The target is a bacterial protein with a HicB-like antitoxin domain, and the binder is an antibody Fv.

Target sequence: MKKGLNKLSYTVVFAAAEEGGYTATVPALPGCISEGDTFEQAKKNIAEAIGLYLEVTKPKDRASGLADFVIAPVSVSA

Starting design: VH: EVQLQQSGPELVKPGASVKISCKASGYKYPYEKDNWVKQSHGKSLEWIGDISTITGGISYNQKFKARATLTVDKSSSTAYMELRSLTSEDSAVYYCVKQYIDFRKLTFTNVWGTGTTVTVSS VL: DIVMTQSPASLAVSLGQRATISCRASKSVSYGGTDRLHWYQQKPGQPPKLLIYLASNLASGVPVRFSGSGSGTDFTLNIHPVEEEDVATYYCQHSNSDYNTFGSGTKLEIK

The predicted pose of the binder on its target:
Amino acid sequence: MKKGLNKLSYTVVFAAAEEGGYTATVPALPGCISEGDTFEQAKKNIAEAIGLYLEVTKPKDRASGLADFVIAPVSVSA
Amino acid sequence: EVQLQQSGPELVKPGASVKISCKASGYKYPYEKDNWVKQSHGKSLEWIGDISTITGGISYNQKFKARATLTVDKSSSTAYMELRSLTSEDSAVYYCVKQYIDFRKLTFTNVWGTGTTVTVSS
Amino acid sequence: DIVMTQSPASLAVSLGQRATISCRASKSVSYGGTDRLHWYQQKPGQPPKLLIYLASNLASGVPVRFSGSGSGTDFTLNIHPVEEEDVATYYCQHSNSDYNTFGSGTKLEIK
Repeated sequence: MKKGLNKLSYTVVFAAAEEGGYTATVPALPGCISEGDTFEQAKKNIAEAIGLYLEVTKPKDRASGLADFVIAPVSVSA
Repeated sequence: EVQLQQSGPELVKPGASVKISCKASGYKYPYEKDNWVKQSHGKSLEWIGDISTITGGISYNQKFKARATLTVDKSSSTAYMELRSLTSEDSAVYYCVKQYIDFRKLTFTNVWGTGTTVTVSS
Repeated sequence: DIVMTQSPASLAVSLGQRATISCRASKSVSYGGTDRLHWYQQKPGQPPKLLIYLASNLASGVPVRFSGSGSGTDFTLNIHPVEEEDVATYYCQHSNSDYNTFGSGTKLEIK
């Protein structure tokens, strides 16, 4: 199996689409994106996308994928 | 589909520079990388380098690193390769190659430009 | 650096028969369990076209009579049955972590 290596874990950001469903992106893998009509479908689709991304790219080619990141709320005055 | 149109043929003297353009049209993919490849008459293909259209990261074949500069202009969807200090050994056809992933089809592919013939003569 | 050696340099095959083209890398082109080896077809007067990526995956629109196999250092492109439009030069290419190198090419003719 082409992606039968040890399991890897990637943080995925799911954003709800205006028409329903989700768009899934992977902060550690720039340009890796998928979508699905449901959360479960989007989760399945992004897993397949990650698999292909890792097969065709190299760690060197994914330079920004190793950067640390933080997700936090920021309060502003309205 | 993606199509790549390159700038026209160049006839130049030794010691000069050329800058080849490669304009992309068609669908834009979330993951894309622009490569440049040299094909000398009767010889195999040589990879010159590549540049990520997402991160701007550049890798060069060491043979060309001192003389080649890769850039992209995202607003015009145009990639450029400049090659300096030309000699007769640089006479060749130069291709831009866009590699990308189609996440809907789960496929990897690339598309080659039309080619730019560079002739270096005294 | 990895040297890509193709054999034969040229071959002539009858219509309907099998063409077999070999590509050998001086070092393994496997990375993370994936063979980073691709095959291209270049017809006269045209730019190359991707046929096979990652050793055995058919590129979009490529007929199933093309197939790739092999792993590590030894790879094979098969064309069966050979048709008239297959007259071309075929190149293998690796893409490891540092750079890309193409093979010297194999010219296919119909006899």

The site combined a largely hydrophobic patch (P30 to I33, plus helical A49, L52, Y53 and V56) with a charged stretch (E55, K58, K60, D61 and R62). Binder residues carry HC or LC for heavy or light chain, and unprefixed residues are the target's. Numbering is sequential along each chain. All structures and outcomes were computed, not measured.

## Mutant 1: Four changes across both chains

This mutant combined HC L106P with LC G32M, LC R36K and LC L54I. HC L106 had touched E48, LC L54 had rested against E55 and V56, and LC R36 had hydrogen-bonded to the target backbone at L54, E55 and T57.

The way I saw it, the set was a predicted loss for binding. No reliable pose emerged. Lysine may have failed to reproduce arginine's spread of hydrogen bonds, but no change was isolated.

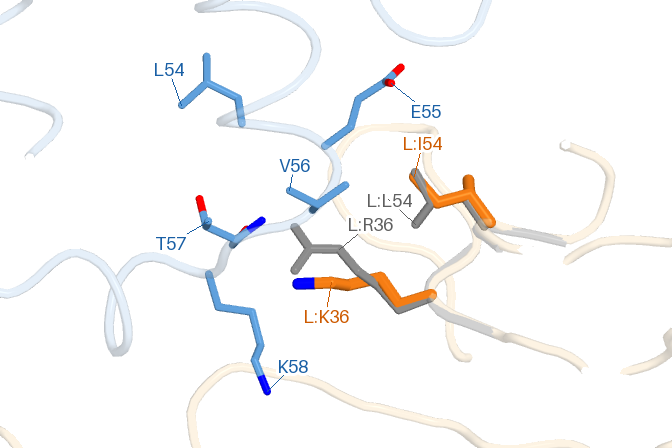
LC R36K and LC L54I overlaid on the earlier pose by target L54 to K58, with old side chains gray, new ones orange and target residues blue. Only one of the repeated predictions is pictured each time, with dashes for its possible hydrogen bonds; a bond that most other predictions lack is treated as absent in the text.

## Mutant 2: LC N57Y and LC S97Q

LC N57 had made no steady contact, while LC S97 had grazed K58 and K60. Benchmarked against the current lead, still the starting design, this pair ranked about equally for predicted binding and was dropped. The tyrosine reached K2 and the glutamine brushed K58, apparently adding little.

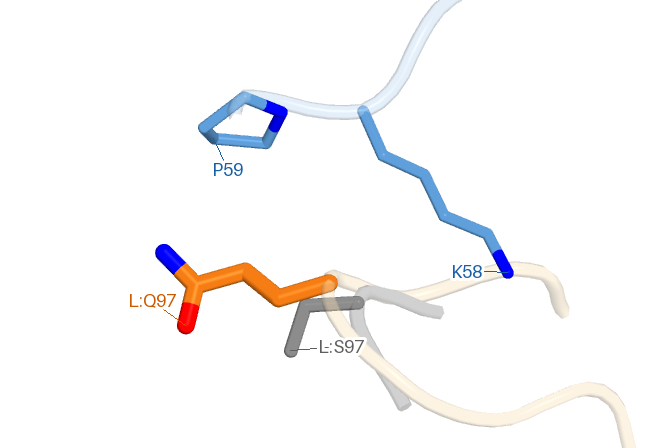
LC S97Q beside target K58 and P59.

## Mutant 3: Larger side chains and an aspartate

HC I54F, HC I101W, HC T107I and LC L54D came together. HC I54 had touched P30, and HC I101 had nestled against L52, Y53 and V56. HC T107 had skimmed L52, and LC L54 had met E55 and V56.

Predicted binding strength seemed lower than for the current lead, and the complex could not be placed confidently. Tryptophan may have crowded the helix, or aspartate may have repelled E55.

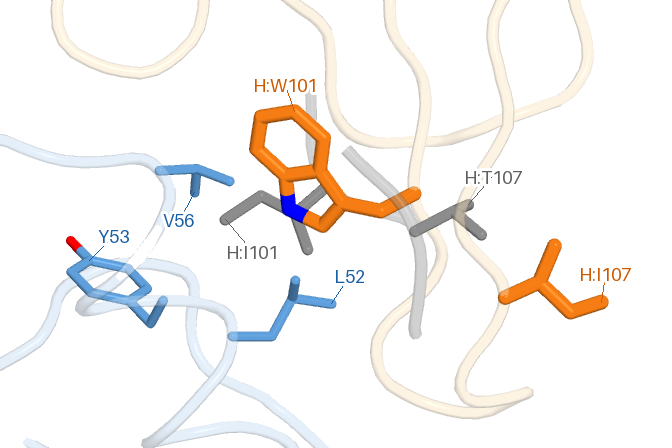
HC I101W and HC T107I with target L52, Y53 and V56.

## Mutant 4: HC Y31F

This change removed the hydroxyl from a ring lying against Y53 and T57. I read it as a non-event for predicted binding, and it was not kept. Phenylalanine retained both contacts and also touched G31 and D61, suggesting that the ring mattered more than its hydroxyl.

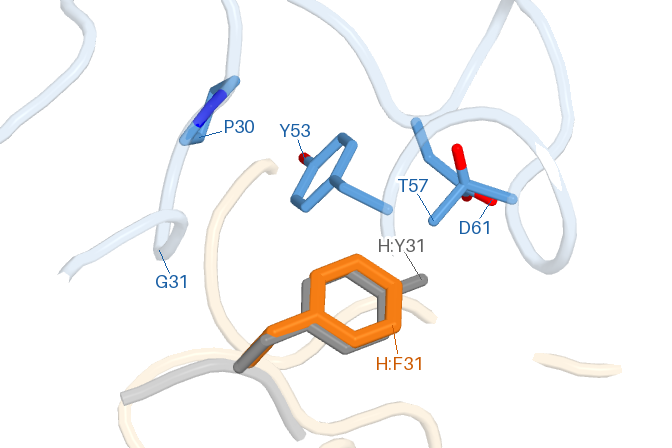
HC Y31F among target G31, Y53, T57 and D61.

## Mutant 5: LC L54K

Lysine replaced the leucine resting on E55 and V56. Against the current lead, the mutant ranked lower for predicted binding.

It kept both contacts and added a salt bridge to E55. Elsewhere, HC L106 gained L52 while HC F103 lost I33. The charge pair probably could not repay the loss of a hydrophobic side chain beside V56.

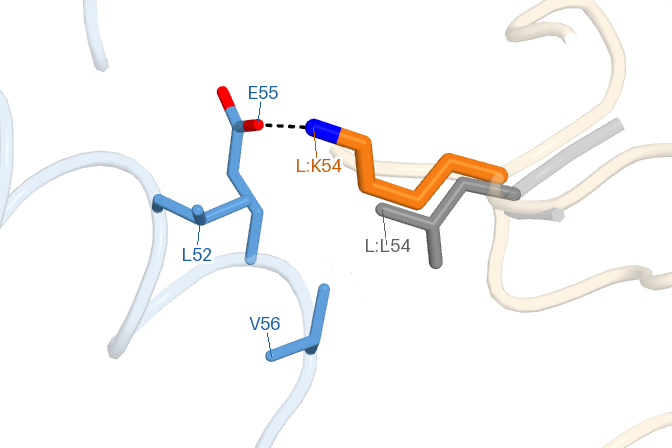
LC L54K with target L52, E55 and V56.

## Mutant 6: LC S95R

Arginine replaced a serine that had only brushed K58. Modelled binding strength seemed far lower than for the current lead. There was no dependable pose to inspect, but a long, positive side chain could have both crowded and repelled that lysine.

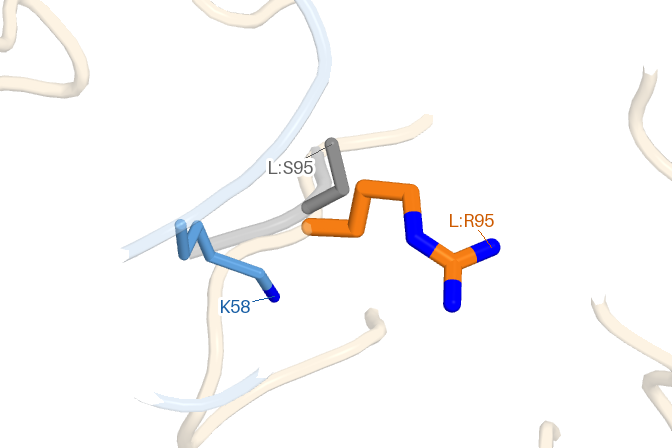
LC S95R overlaid on the earlier pose beside target K58.

## Mutant 7: LC G32E

Glutamate replaced a CDR-L1 glycine with no steady target contact. As I saw it, this was a gain for predicted binding, and the mutant became the current lead.

LC E32 formed a salt bridge with R62, and HC S59 picked up K60. Because R62 sat near the positive LC R36, the new negative charge may also have eased their repulsion.

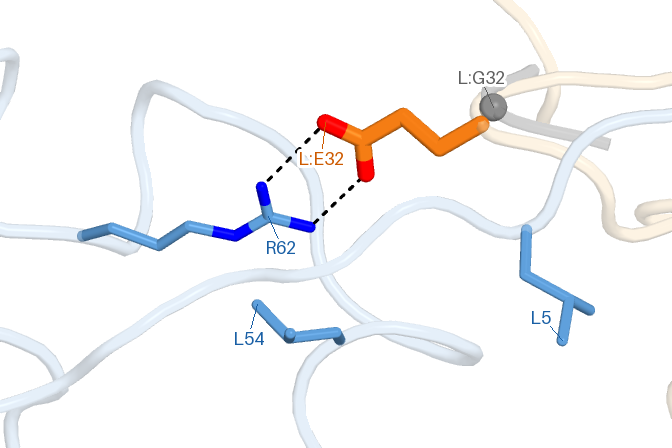
LC G32E with target L5, L54 and R62.

## Mutant 8: HC F103S

Serine replaced the CDR-H3 ring that had spanned G31, C32, I33, A49 and Y53. Benchmarked against the current lead, the mutant ranked far lower for predicted binding.

Serine scarcely reached I33, and contacts elsewhere with P30, K60 and E55 disappeared. The ring likely anchored the binder across the hydrophobic patch.

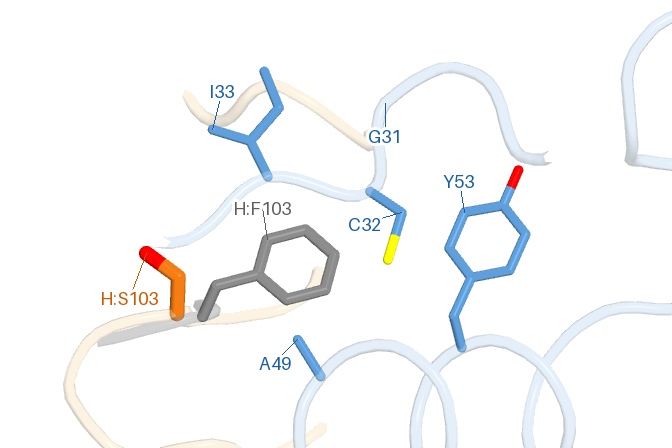
HC F103S facing target G31, C32, I33, A49 and Y53.

## Mutant 9: Changes in three loops

The changes were HC P30S, HC Q99I, HC I101Y and LC T34D. HC P30 had touched G31 and I33, HC Q99 had grazed V56, HC I101 had covered the hydrophobic helix face, and LC T34 had leaned on E55.

I took this as a large predicted loss for binding. With the pose uncertain, I could only suspect a poorly fitting tyrosine or repulsion between aspartate and E55.

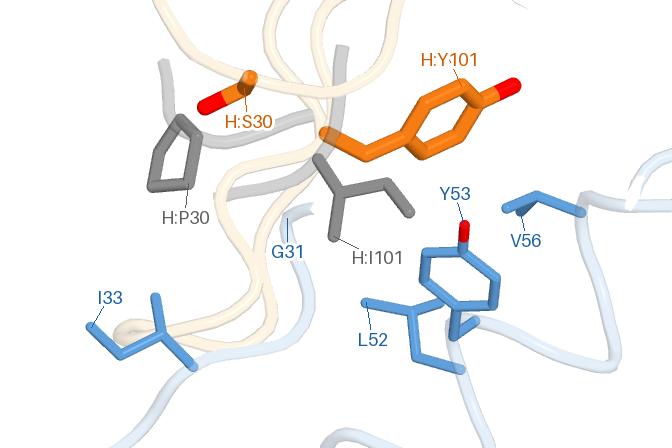
HC I101Y and HC P30S with target G31, I33, L52, Y53 and V56.

## Mutant 10: Four HC changes

HC Y31F returned with HC I54R, HC F103I and HC R104H. In the current lead, HC Y31 hydrogen-bonded to D61, HC I54 touched P30, HC F103 spanned the hydrophobic patch, and HC R104 had no steady partner.

Computed binding strength seemed far lower than for the lead, with no trustworthy pose. Given mutant 8, losing the HC F103 ring was a plausible cause, though the other changes could have contributed.

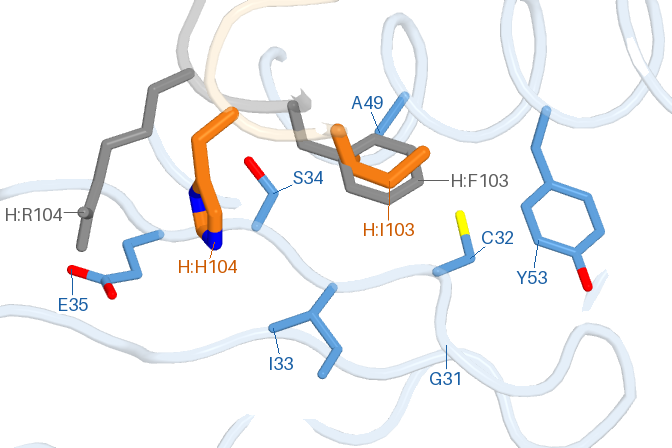
HC F103I and HC R104H near target G31 to E35, A49 and Y53.

## Mutant 11: HC S52N and LC N96A

Neither original residue had a steady contact in the current lead. Compared with that design, the mutant ranked higher for predicted binding, and both changes were carried forward.

HC N52 hydrogen-bonded to D61, while LC A96 had no regular partner. LC N100 gained a hydrogen bond to K58, and HC S59 lost its K60 contact. Asparagine's longer reach may have helped, though the alanine could have acted indirectly through its loop.

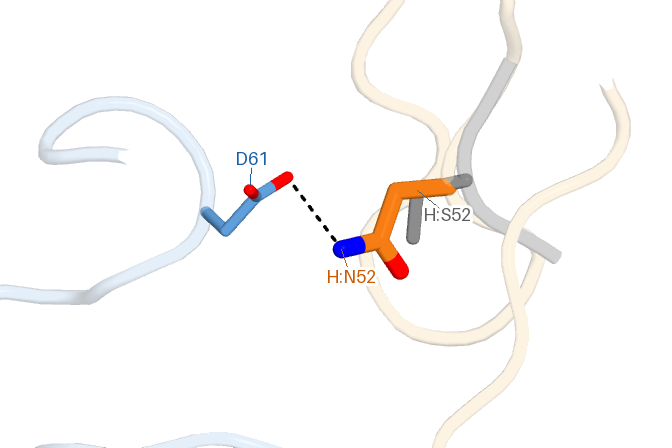
HC S52N beside target D61.

## Mutant 12: Three HC changes and an LC lysine

This mutant carried HC P30I, HC L106H, HC F108N and LC Y99K. HC P30 had met G31 and I33, HC L106 had touched E48, HC F108 had covered V56, and LC Y99 had grazed K58.

Predicted binding strength seemed far below the current lead's. The HC replacements kept their partners and HC R104 gained a salt bridge to E35, but LC K99 had no steady contact. Neighbors lost their hold on G31, Y53 and V56, so the more polar CDR-H3 may have loosened the hydrophobic packing.

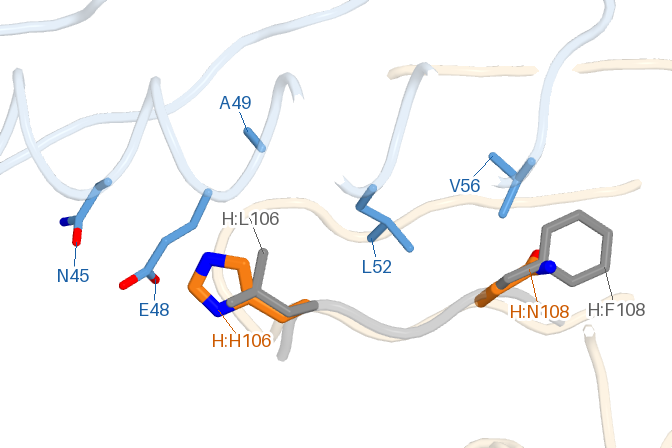
HC L106H and HC F108N along target E48, A49, L52 and V56.

## Mutant 13: Two changes per chain

HC Y31F joined HC T109D, LC N57K and LC S95T. HC Y31 had touched G31, Y53 and T57 and hydrogen-bonded to D61. LC S95 had brushed K58, and the other two had lacked steady contacts.

To my eye, the set was a predicted gain for binding, and it became the current lead. LC K57 formed a salt bridge with E55, and HC F31 traded its hydrogen bond for packing against D61. LC T95 still grazed K58, and HC D109 found no partner. The salt bridge was a plausible contributor, but it was never tested alone.

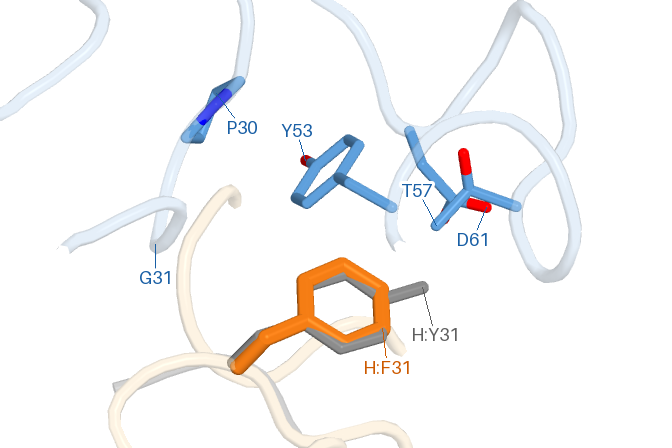
HC Y31F with target P30, G31, Y53, T57 and D61.

## Mutant 14: HC I54V and HC I101L

The first isoleucine had touched P30, and the second L52, Y53 and V56. Set against the current lead, the mutant ranked about equally for predicted binding and was left behind. Both replacements kept their partners, while HC F103 exchanged G31 for L52. Similar aliphatic side chains apparently sufficed.

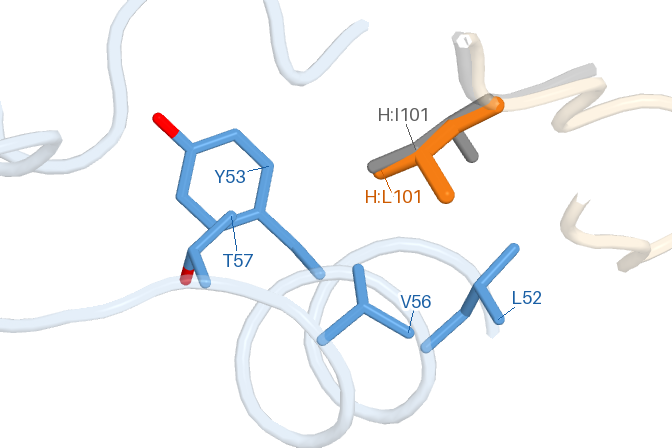
HC I101L against target L52, Y53, V56 and T57.

## Mutant 15: HC I101L and HC N110A

Leucine again replaced the isoleucine on the helix face, and alanine replaced an asparagine without a steady contact. Expected binding strength seemed level with the current lead, which stayed in place. The leucine and HC F103 behaved as in mutant 14, and the alanine found no partner, which probably explained the tie.

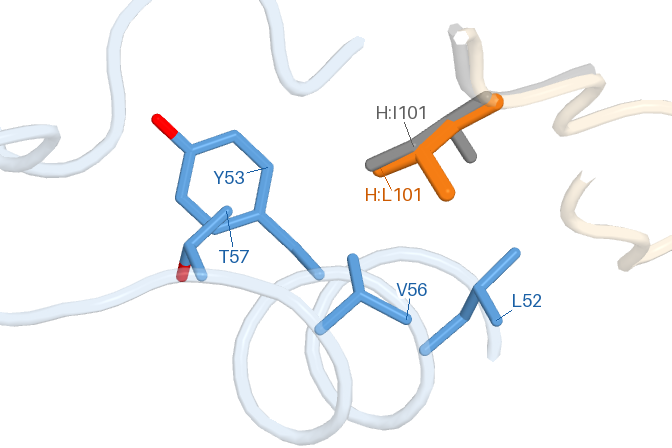
HC I101L beside target L52, Y53, V56 and T57.

## Mutant 16: Rings added and removed

The changes were HC P30F, HC F31L, LC Y31G and LC N100F. HC P30 had touched I33, and HC F31 had spanned G31, Y53, T57 and D61. LC Y31 had rested on P59, and LC N100 had hydrogen-bonded to K58.

I saw a large loss for predicted binding. HC F30 only grazed G31, HC L31 kept just Y53, LC G31 lost P59, and LC F100 touched K58 without the hydrogen bond. Polar contacts also shifted around K58 and K60. Thinner packing likely outweighed a new salt bridge from HC D50 to K58.

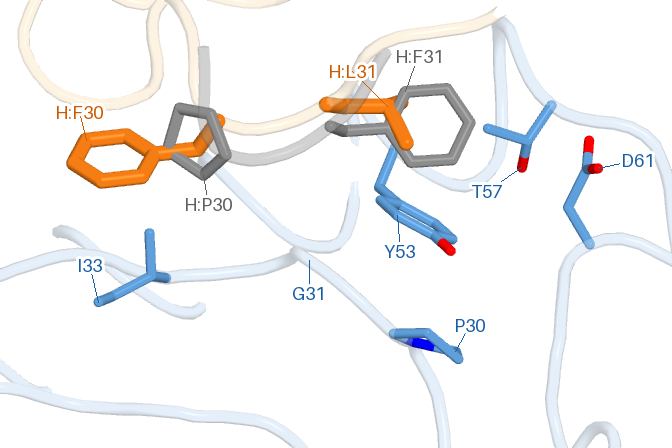
HC F31L and HC P30F with target G31, I33, Y53, T57 and D61.

## What this target wants

Mutant 13 was the best design, ranking far above the start for predicted binding. It carried HC Y31F, HC S52N, HC T109D, LC G32E, LC N57K, LC S95T and LC N96A.

Final design: VH: EVQLQQSGPELVKPGASVKISCKASGYKYPFEKDNWVKQSHGKSLEWIGDINTITGGISYNQKFKARATLTVDKSSSTAYMELRSLTSEDSAVYYCVKQYIDFRKLTFDNVWGTGTTVTVSS VL: DIVMTQSPASLAVSLGQRATISCRASKSVSYEGTDRLHWYQQKPGQPPKLLIYLASKLASGVPVRFSGSGSGTDFTLNIHPVEEEDVATYYCQHTASDYNTFGSGTKLEIK

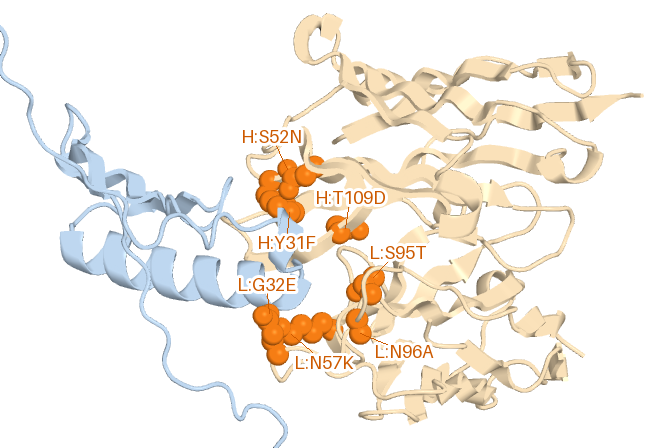
The final complex, with the target pale blue, the binder pale orange and side chains that differ from the start as orange spheres.

The predictions favored a hydrophobic center: phenylalanine at HC 103 across the patch around I33 and A49, isoleucine or leucine at HC 101 on the helix, and an aromatic ring at HC 31. Every lead also kept HC F108 and LC L54 against V56, LC Y31 on P59, and LC R36 bonded to the target backbone.

Around that center, they favored polar partners at previously unengaged positions. The clearest was glutamate at LC 32 for R62. Asparagine at HC 52 for D61 and lysine at LC 57 for E55 were supported only in combinations.

They disfavored shrinking HC F103, putting a charge at LC 54, and placing arginine at LC 95 beside K58. Bulky aromatics at HC 101 also looked worth avoiding, although they were only tried alongside other changes.